Mutating a nanobody against an archaeal Lrp/AsnC family transcriptional regulator

The target was an archaeal transcriptional regulator of the Lrp/AsnC family, possibly a single domain of it: MVVGYILIKTEAAKEHSVYERLKHIEEVVEVHALFGEYDFIVKLEAEDFNKLGEIVVDKIRAIDGVKDTETLTGPDTLSF

The starting nanobody, numbered sequentially along the chain: EVQLQASGGGLVQAGGSLRLSCAASGRTSRIAYTAWFRQAPGKEREFVTAINWSDGSTSYTDSVKGRFTISRDNAKNTVYLEMNSLKPEDTAVYYCATSHVQTNFPLVEESDYNYWGQGTQVTVSS

Backbone model:
């Protein structure tokens, strides 16, 4: 199980329709509206990083009104 | 998959009280919110109240504020609706529903909820 955070830019006036699609994606566990360059941040849970990438391409970027995405991931555990 | 069982409905006189239960089973770790909706005869199903499983925050439609209380049993995957000072206009079939997504949007629409229980009838006589 891996976690990814996806920043999403939407086309103007498409914010609500994109939100409606995002909240019904099985792997999506959080959807938050943002102010600034990006319109949403989404938390995904997936089996592995390959599956995470498939969800971004096939389910998120495929939504009508999604202009661009930025995927942020990290290791399961950090030690300093 | 989440399965929901709503119970606790019945017939009560105006001014009375009822407690509804919504028992969840299946993938309950995915539940972010539980809500109650109601549908009166000849009307559309309307939002009543919701509770956030993460932080326990609650919301209520204006017509039930101060009379209804939503709560969650931490040890059981069960959400309760305590209904006090019941009025004939509270007569409806009450449905519980869950969403799997934490969000900063209001969750007051039927389309916001992924899984639905069967309804339980509440009848308030005058």
């Amino acid at each position: 199980m891996v976690v990814g955070y996806i920043l999403i830019k939407t086309e103007a006036a498409k914010e609500h329709s994109v939100y409606e699609r995002l909240k019904h994606i099985e792997e999506v566990v959080e959807v938050h509206a943002l102010f600034g360059e990006y319109d949403f941040i989404v938390k995904l849970e997936a089996e592995d990083f390959n599956k995470l990438g498939e969800i971004v391409v096939d389910k998120i970027r495929a939504i009508d009104g999604v202009k661009d995405t930025e995927t942020l991931t990290g290791p399961d555990t950090l030690s300093f | 998959e989440v399965q929901l069982q709503a119970s606790g409905g019945g017939l009560v006189q105006a001014g009375g009280s009822l407690r509804l239960s919504c028992a969840a089973s299946g993938r309950t770790s995915r539940i972010a919110y539980t809500a109650w909706f109601r549908q009166a005869p000849g009307k559309e199903r309307e939002f009543v109240t919701a509770i956030n499983w993460s932080d326990g925050s609650t919301s209520y439609t204006d017509s039930v504020k101060g009379r209804f209380t939503i709560s969650r049993d931490n040890a059981k995957n069960t959400v309760y609706l305590e209904m006090n000072s019941l009025k004939p206009e509270d007569t409806a079939v009450y449905y519980c529903a869950t969403s799997h997504v934490q969000t900063n949007f209001p969750l007051v629409e039927e389309s916001d909820y992924n899984y639905w229980g069967q309804g339980t009838q509440v009848t308030v006589s005058s």

All structures and binding effects described here are model predictions, not experimental findings.

The first variant, H100R in the binder's CDR3, had essentially unaltered computed binding. The histidine had hydrogen-bonded to the backbone of target I25 and V28, and the arginine reached that of H24 and I25 instead. One donor apparently substituted for another, and the starting design remained the template.

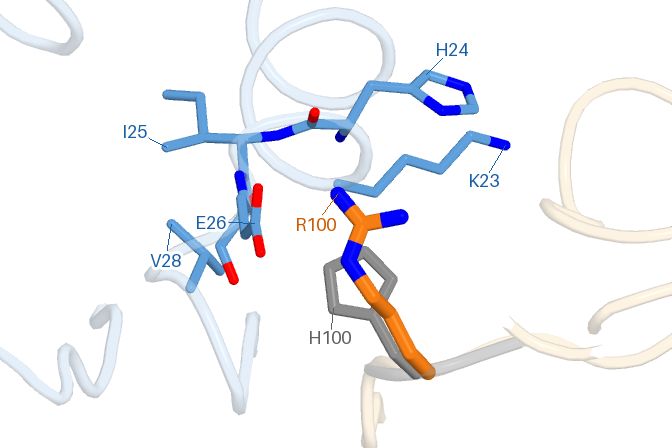
H100R near target K23, H24, I25, E26 and V28, with the old side chain gray, the new one orange and target residues blue. Only one of the repeated predictions is pictured each time, with dashes for its possible hydrogen bonds; a bond that most other predictions lack is treated as absent in the text.

The R30F variant, mutated in CDR1, roughly kept its predicted affinity. The arginine's hydrogen bonds to the backbone of target E26 and V28 gave way to phenylalanine packing against E26, while several CDR3 contacts shifted. Those bonds seemed dispensable, but the mutation was not kept.

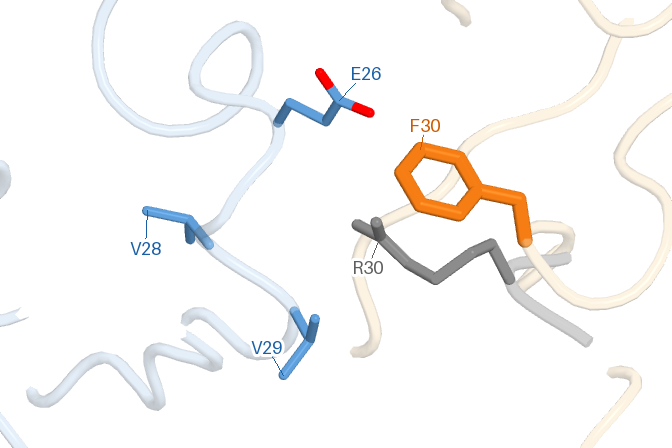
R30F beside target E26, V28 and V29.

After Q102E and T103R in CDR3, the modelled interface was far less stable. Binder Q102 had paired backbone to backbone with target strand residues V29 and V31, and T103 had hydrogen-bonded to the V31 backbone. The variant could not be placed reliably. A long arginine might disrupt such close pairing, but the two mutations were not separated.

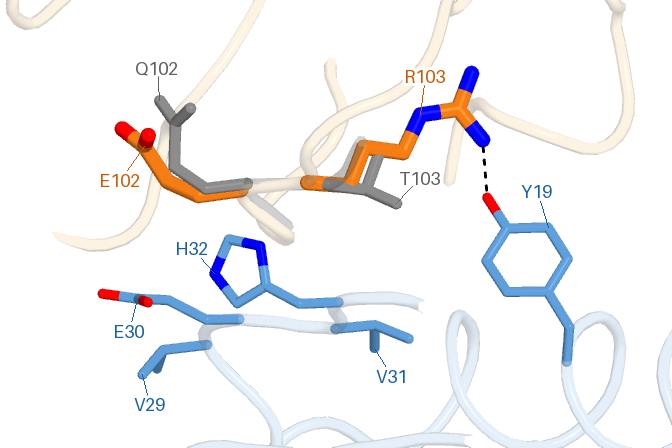
Q102E and T103R with target Y19 and V29 to H32.

With H100V and Y115R in CDR3, predicted binding was worse than the template's. Valine cannot hydrogen-bond through its side chain, and it only grazed target V29 where histidine had held the backbone of I25 and V28. Binder N114 also lost its bond to target H24. Position 115 made no lasting contact either way, making position 100 the likelier cause.

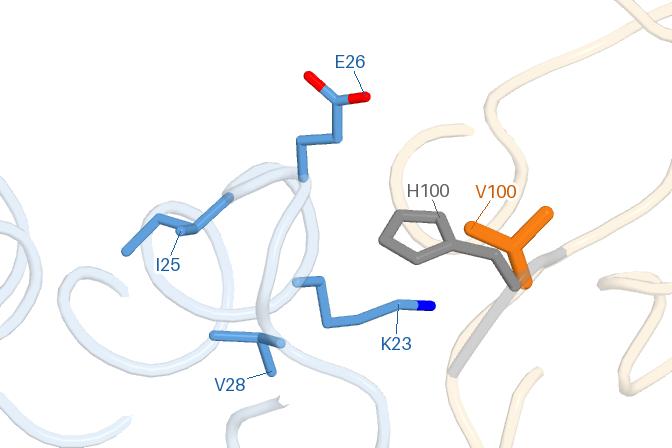
H100V near target K23, I25, E26 and V28.

For Y115I alone, computed binding was about unchanged. Neither side chain engaged the target steadily, although bonds from binder R30 to target V28 and binder N114 to target H24 disappeared. This suggested that the tyrosine mattered little. The template stayed as it was.

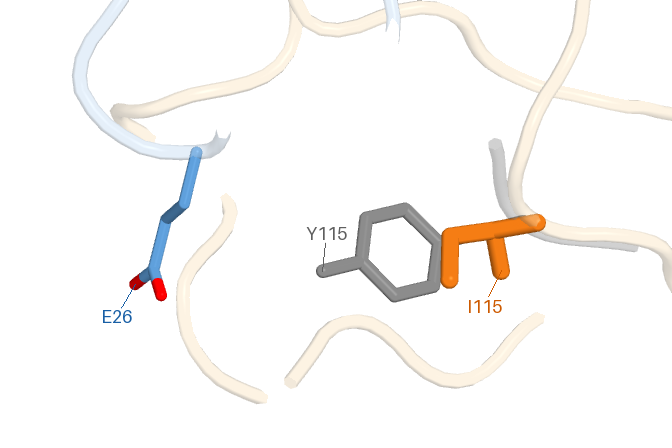
Y115I with target E26.

The variant carrying F105E and N114R in CDR3 lost predicted affinity. Binder F105 had packed against target Y19, A33 and F40, and N114 had hydrogen-bonded to target H24. No dependable binding arrangement emerged. Putting a carboxylate on a hydrophobic patch is usually costly, though the arginine may also have contributed.

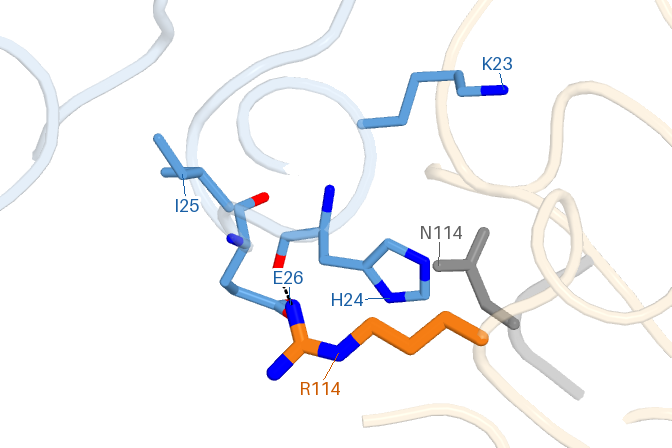
N114R near target K23 to E26.

Combining H100R with N114H made the modelled interface more stable, and this variant became the template. R100 bonded to the target's H24 backbone and formed a salt bridge with E26. H114 bonded to the backbone of target K23, replacing the asparagine's bond to H24. Binder S111 and D112 also gained hydrogen bonds to target K23 and Y19, respectively. Since H100R alone had been neutral, the benefit presumably required N114H, by itself or in combination.

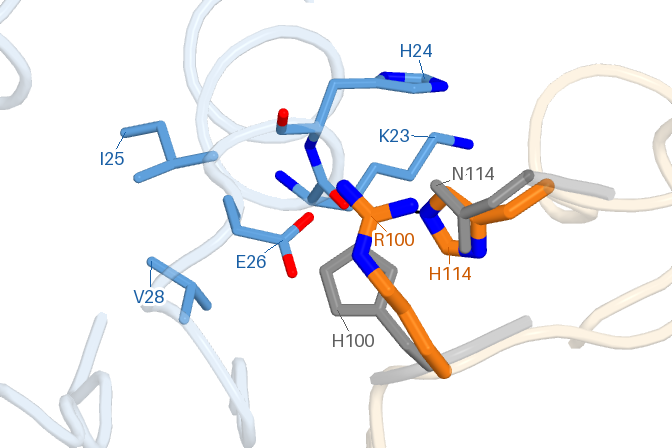
H100R and N114H with target K23 to E26 and V28.

Predicted binding after V101Y and D112Y in CDR3 was far worse than the template's. Binder V101 had nestled against target K23, E30 and V31, while D112 had a salt bridge to K23 and a hydrogen bond to Y19. The model found no convincing placement for the variant. Crowding at 101, loss of charge at 112, or both could have been responsible.

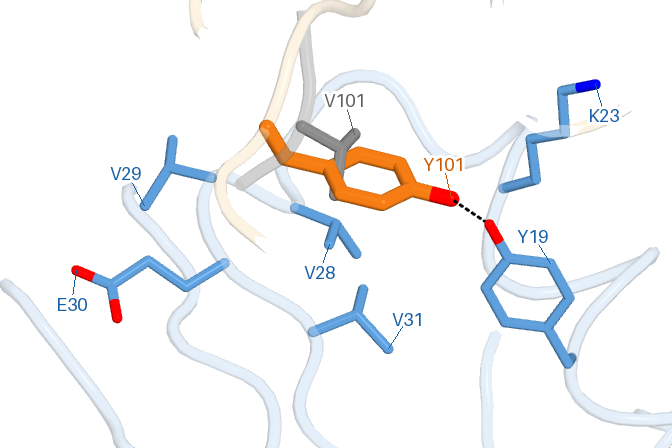
V101Y among target Y19, K23 and V28 to V31.

Q102E together with F105L gave tighter computed binding, and both were carried forward. E102 kept the glutamine's backbone pairing with target V29 and V31 and its packing against E30. L105 still packed on target Y19 and A33 but did not reach F40, and the recently gained bonds from binder S111 and D112 disappeared. These contacts did not explain the gain, and neither mutation could be credited alone. Glutamate was evidently acceptable at 102, however, which cast suspicion on T103R in the earlier pair.

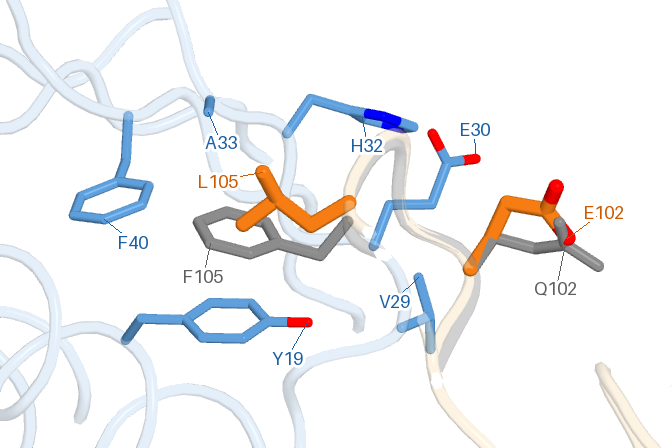
Q102E and F105L with target Y19, V29, E30, H32, A33 and F40.

The S111P and H114R variant, mutated twice in CDR3, lost much of its predicted affinity. Binder S111 had hydrogen-bonded to target E20 and, through its backbone, to K23 and H24. Proline, which lacks both a hydroxyl and a backbone NH, merely brushed K23 and H24. R114 only skimmed target H24 and E26, without the histidine's bond to the K23 backbone. Both mutations loosened the hold on the target helix, so either could have mattered.

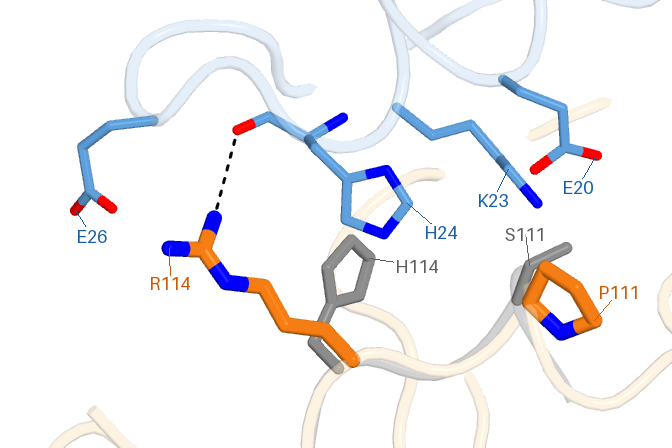
S111P and H114R near target E20, K23, H24 and E26.

With R30S and L105D, the modelled interface was far less stable. In this template, binder R30 had been only lightly in touch with the target's E26 region, whereas L105 had packed against target Y19 and A33. The variant's position on the target was uncertain. As with F105E, an acid on the hydrophobic patch was the likelier culprit, though neither was tested alone.

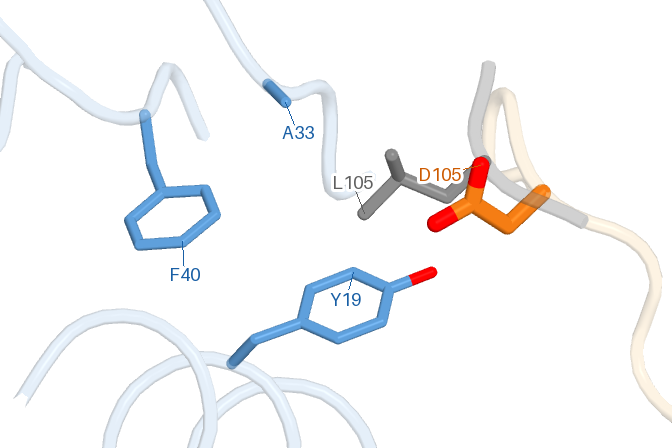
L105D facing target Y19, A33 and F40.

After E102K, predicted binding was on par with that of the template, which kept E102. Lysine preserved the backbone pairing with target V29 and V31 and the packing against E30. Tolerance of a charge reversal, even beside a target glutamate, suggested that this position worked mainly through its backbone.

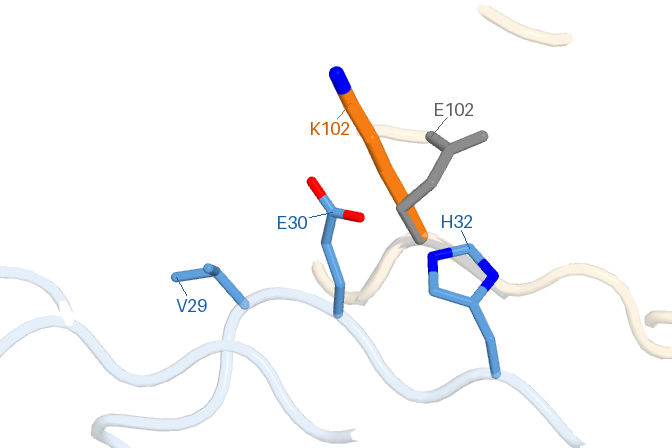
E102K beside target V29, E30 and H32.

For R27K in CDR1 with V101Y, computed binding was far weaker. The lysine lost the arginine's marginal contact with target E26. Y101 hydrogen-bonded to target Y19 and packed against K23, V29 and V31, giving up the valine's contact with E30. These contacts did not readily explain the drop, but both variants containing V101Y had fared very poorly, suggesting that the site favored a compact side chain.

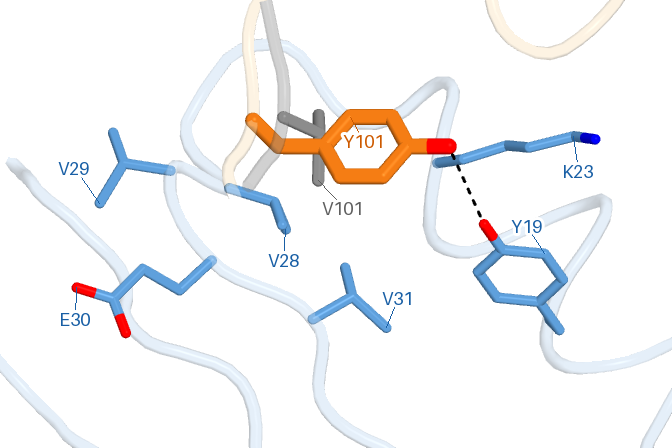
V101Y with target Y19, K23 and V28 to V31.

The variant with R30Y and N104D showed a large loss of predicted affinity. Binder R30 had been peripheral, but N104 in CDR3 had packed against target H32 and hydrogen-bonded to it and to the A33 backbone. No reliable complex was obtained. Aspartate lacks asparagine's side-chain donor, which might explain the loss, although R30Y could not be excluded.

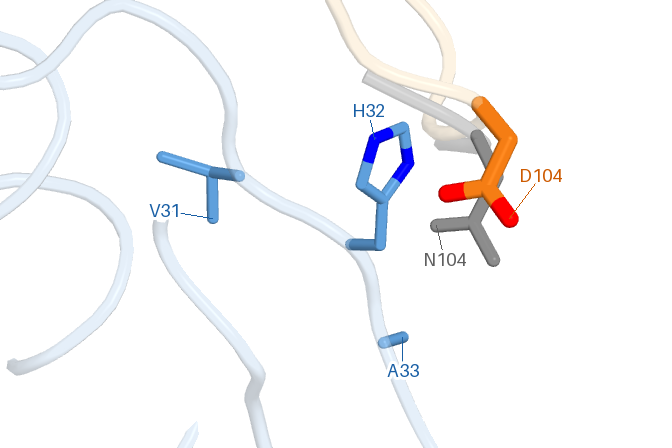
N104D beside target V31, H32 and A33.

N104K on its own left the modelled interface far less stable. In place of the asparagine's close fit against target H32 and A33, there was no trustworthy arrangement to inspect. This single mutation showed that position 104 was sensitive. With the preceding variant, it suggested that a short, neutral amide suited the strand better than either charge.

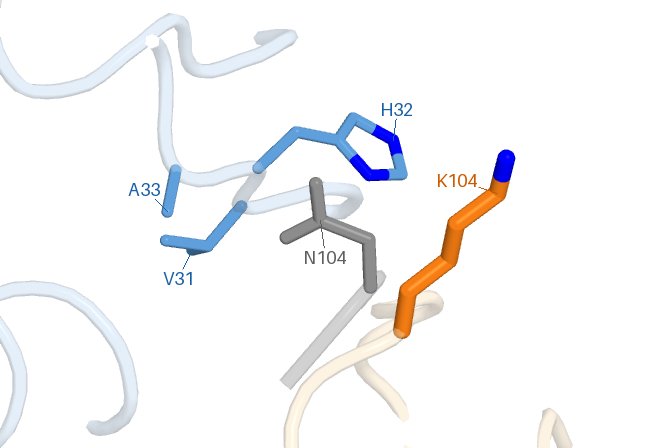
N104K beside target V31, H32 and A33.

With R30S and S111D, predicted binding was worse than the template's. S30 lost the arginine's faint contacts. D111 retained backbone bonds to target K23 and H24 and added a side-chain bond to H24, but it put a negative charge beside target E20, to which serine had hydrogen-bonded. Repulsion was a plausible cause, though R30S may have played a part.

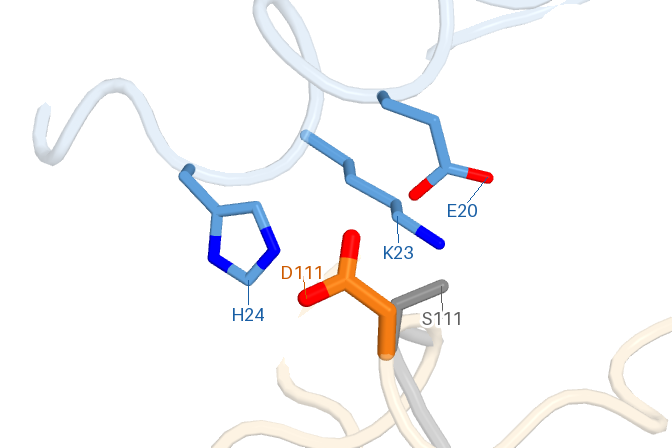
S111D near target E20, K23 and H24.

L107I in CDR3 gave tighter computed binding and joined the template. The leucine had only grazed target Y19, and the isoleucine made no persistent target contact. Elsewhere, binder T103 gained a hydrogen bond to target Y19, and binder E102 stopped packing against target E30. The effect was probably indirect, perhaps because the beta-branched side chain adjusted the loop's shape.

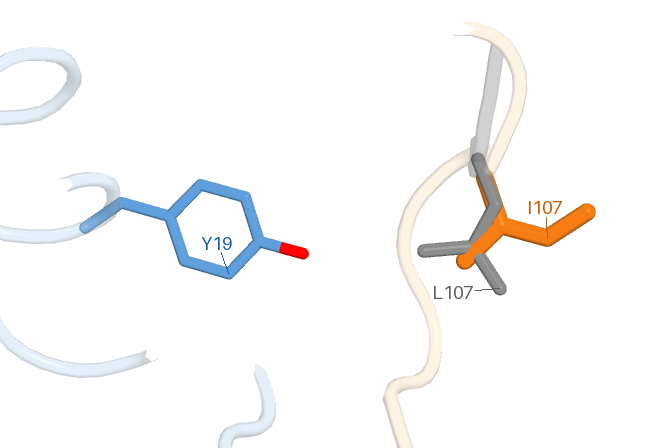
L107I with target Y19.

The D112P variant lost a great deal of predicted affinity. The aspartate had formed a salt bridge with target K23, despite lying near the like-charged E20, whereas proline only packed against K23. Binder V101 and S111 also lost contacts with that lysine, and binder R30 lost a bond to the target's E26 backbone. Both the missing charge and proline's constraint on the loop could have contributed.

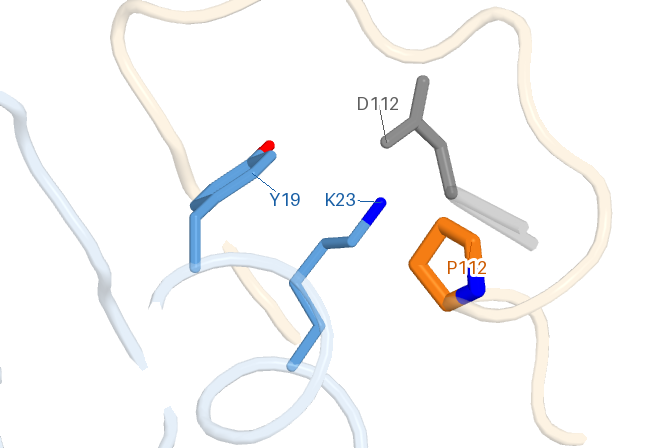
D112P near target Y19 and K23.

After H114E, the modelled interface was less stable. The histidine had hydrogen-bonded to the backbone of target K23, which the glutamate scarcely reached. A carboxylate cannot donate a hydrogen bond to a backbone carbonyl, a likely reason for the loss, and H114 was retained.

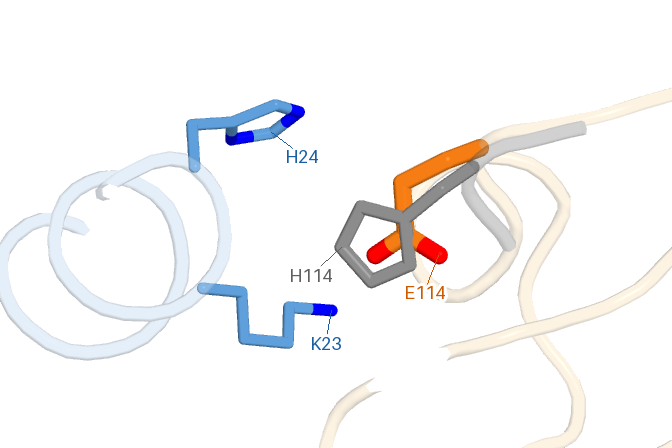
H114E near target K23 and H24.

The best design carried H100R, Q102E, F105L, L107I and N114H. Its predicted binding was far better than that of the starting nanobody, and its interface was modelled with confidence.

Its sequence was: EVQLQASGGGLVQAGGSLRLSCAASGRTSRIAYTAWFRQAPGKEREFVTAINWSDGSTSYTDSVKGRFTISRDNAKNTVYLEMNSLKPEDTAVYYCATSRVETNLPIVEESDYHYWGQGTQVTVSS

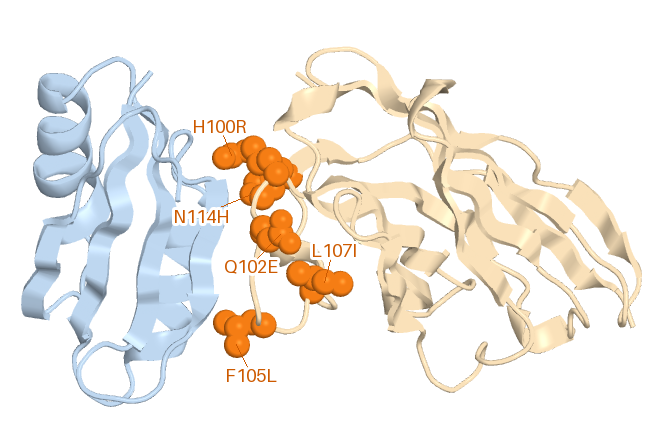
The final complex, with the target pale blue, the binder pale orange and side chains differing from the start shown as orange spheres.

Overall, the predictions favored a CDR3 that lay along the target's V29 to A33 strand while gripping the neighboring helix. Along the strand, they favored a compact valine at binder position 101, backbone pairing at 102, where the side chain could vary, and threonine at 103 and asparagine at 104 for hydrogen bonding. Position 105 suited a hydrophobic residue against target Y19 and A33, with isoleucine at 107 apparently helping indirectly.

At the helix, the predictions favored serine at binder position 111 for target E20 and K23, aspartate at 112 for the charge of K23, and histidine at 114 for its backbone. Binder R100 bonded to the backbone of the following target loop and, with R27 and R30, formed salt bridges to target E26, although position 30 had tolerated phenylalanine.

The clearest mutations to avoid, each predicted to be harmful alone, were N104K, D112P and H114E. Evidence from paired mutations also argued, less firmly, against valine at 100, tyrosine at 101 or 112, arginine at 103 or 114, acids at 104, 105 or 111, and proline at 111.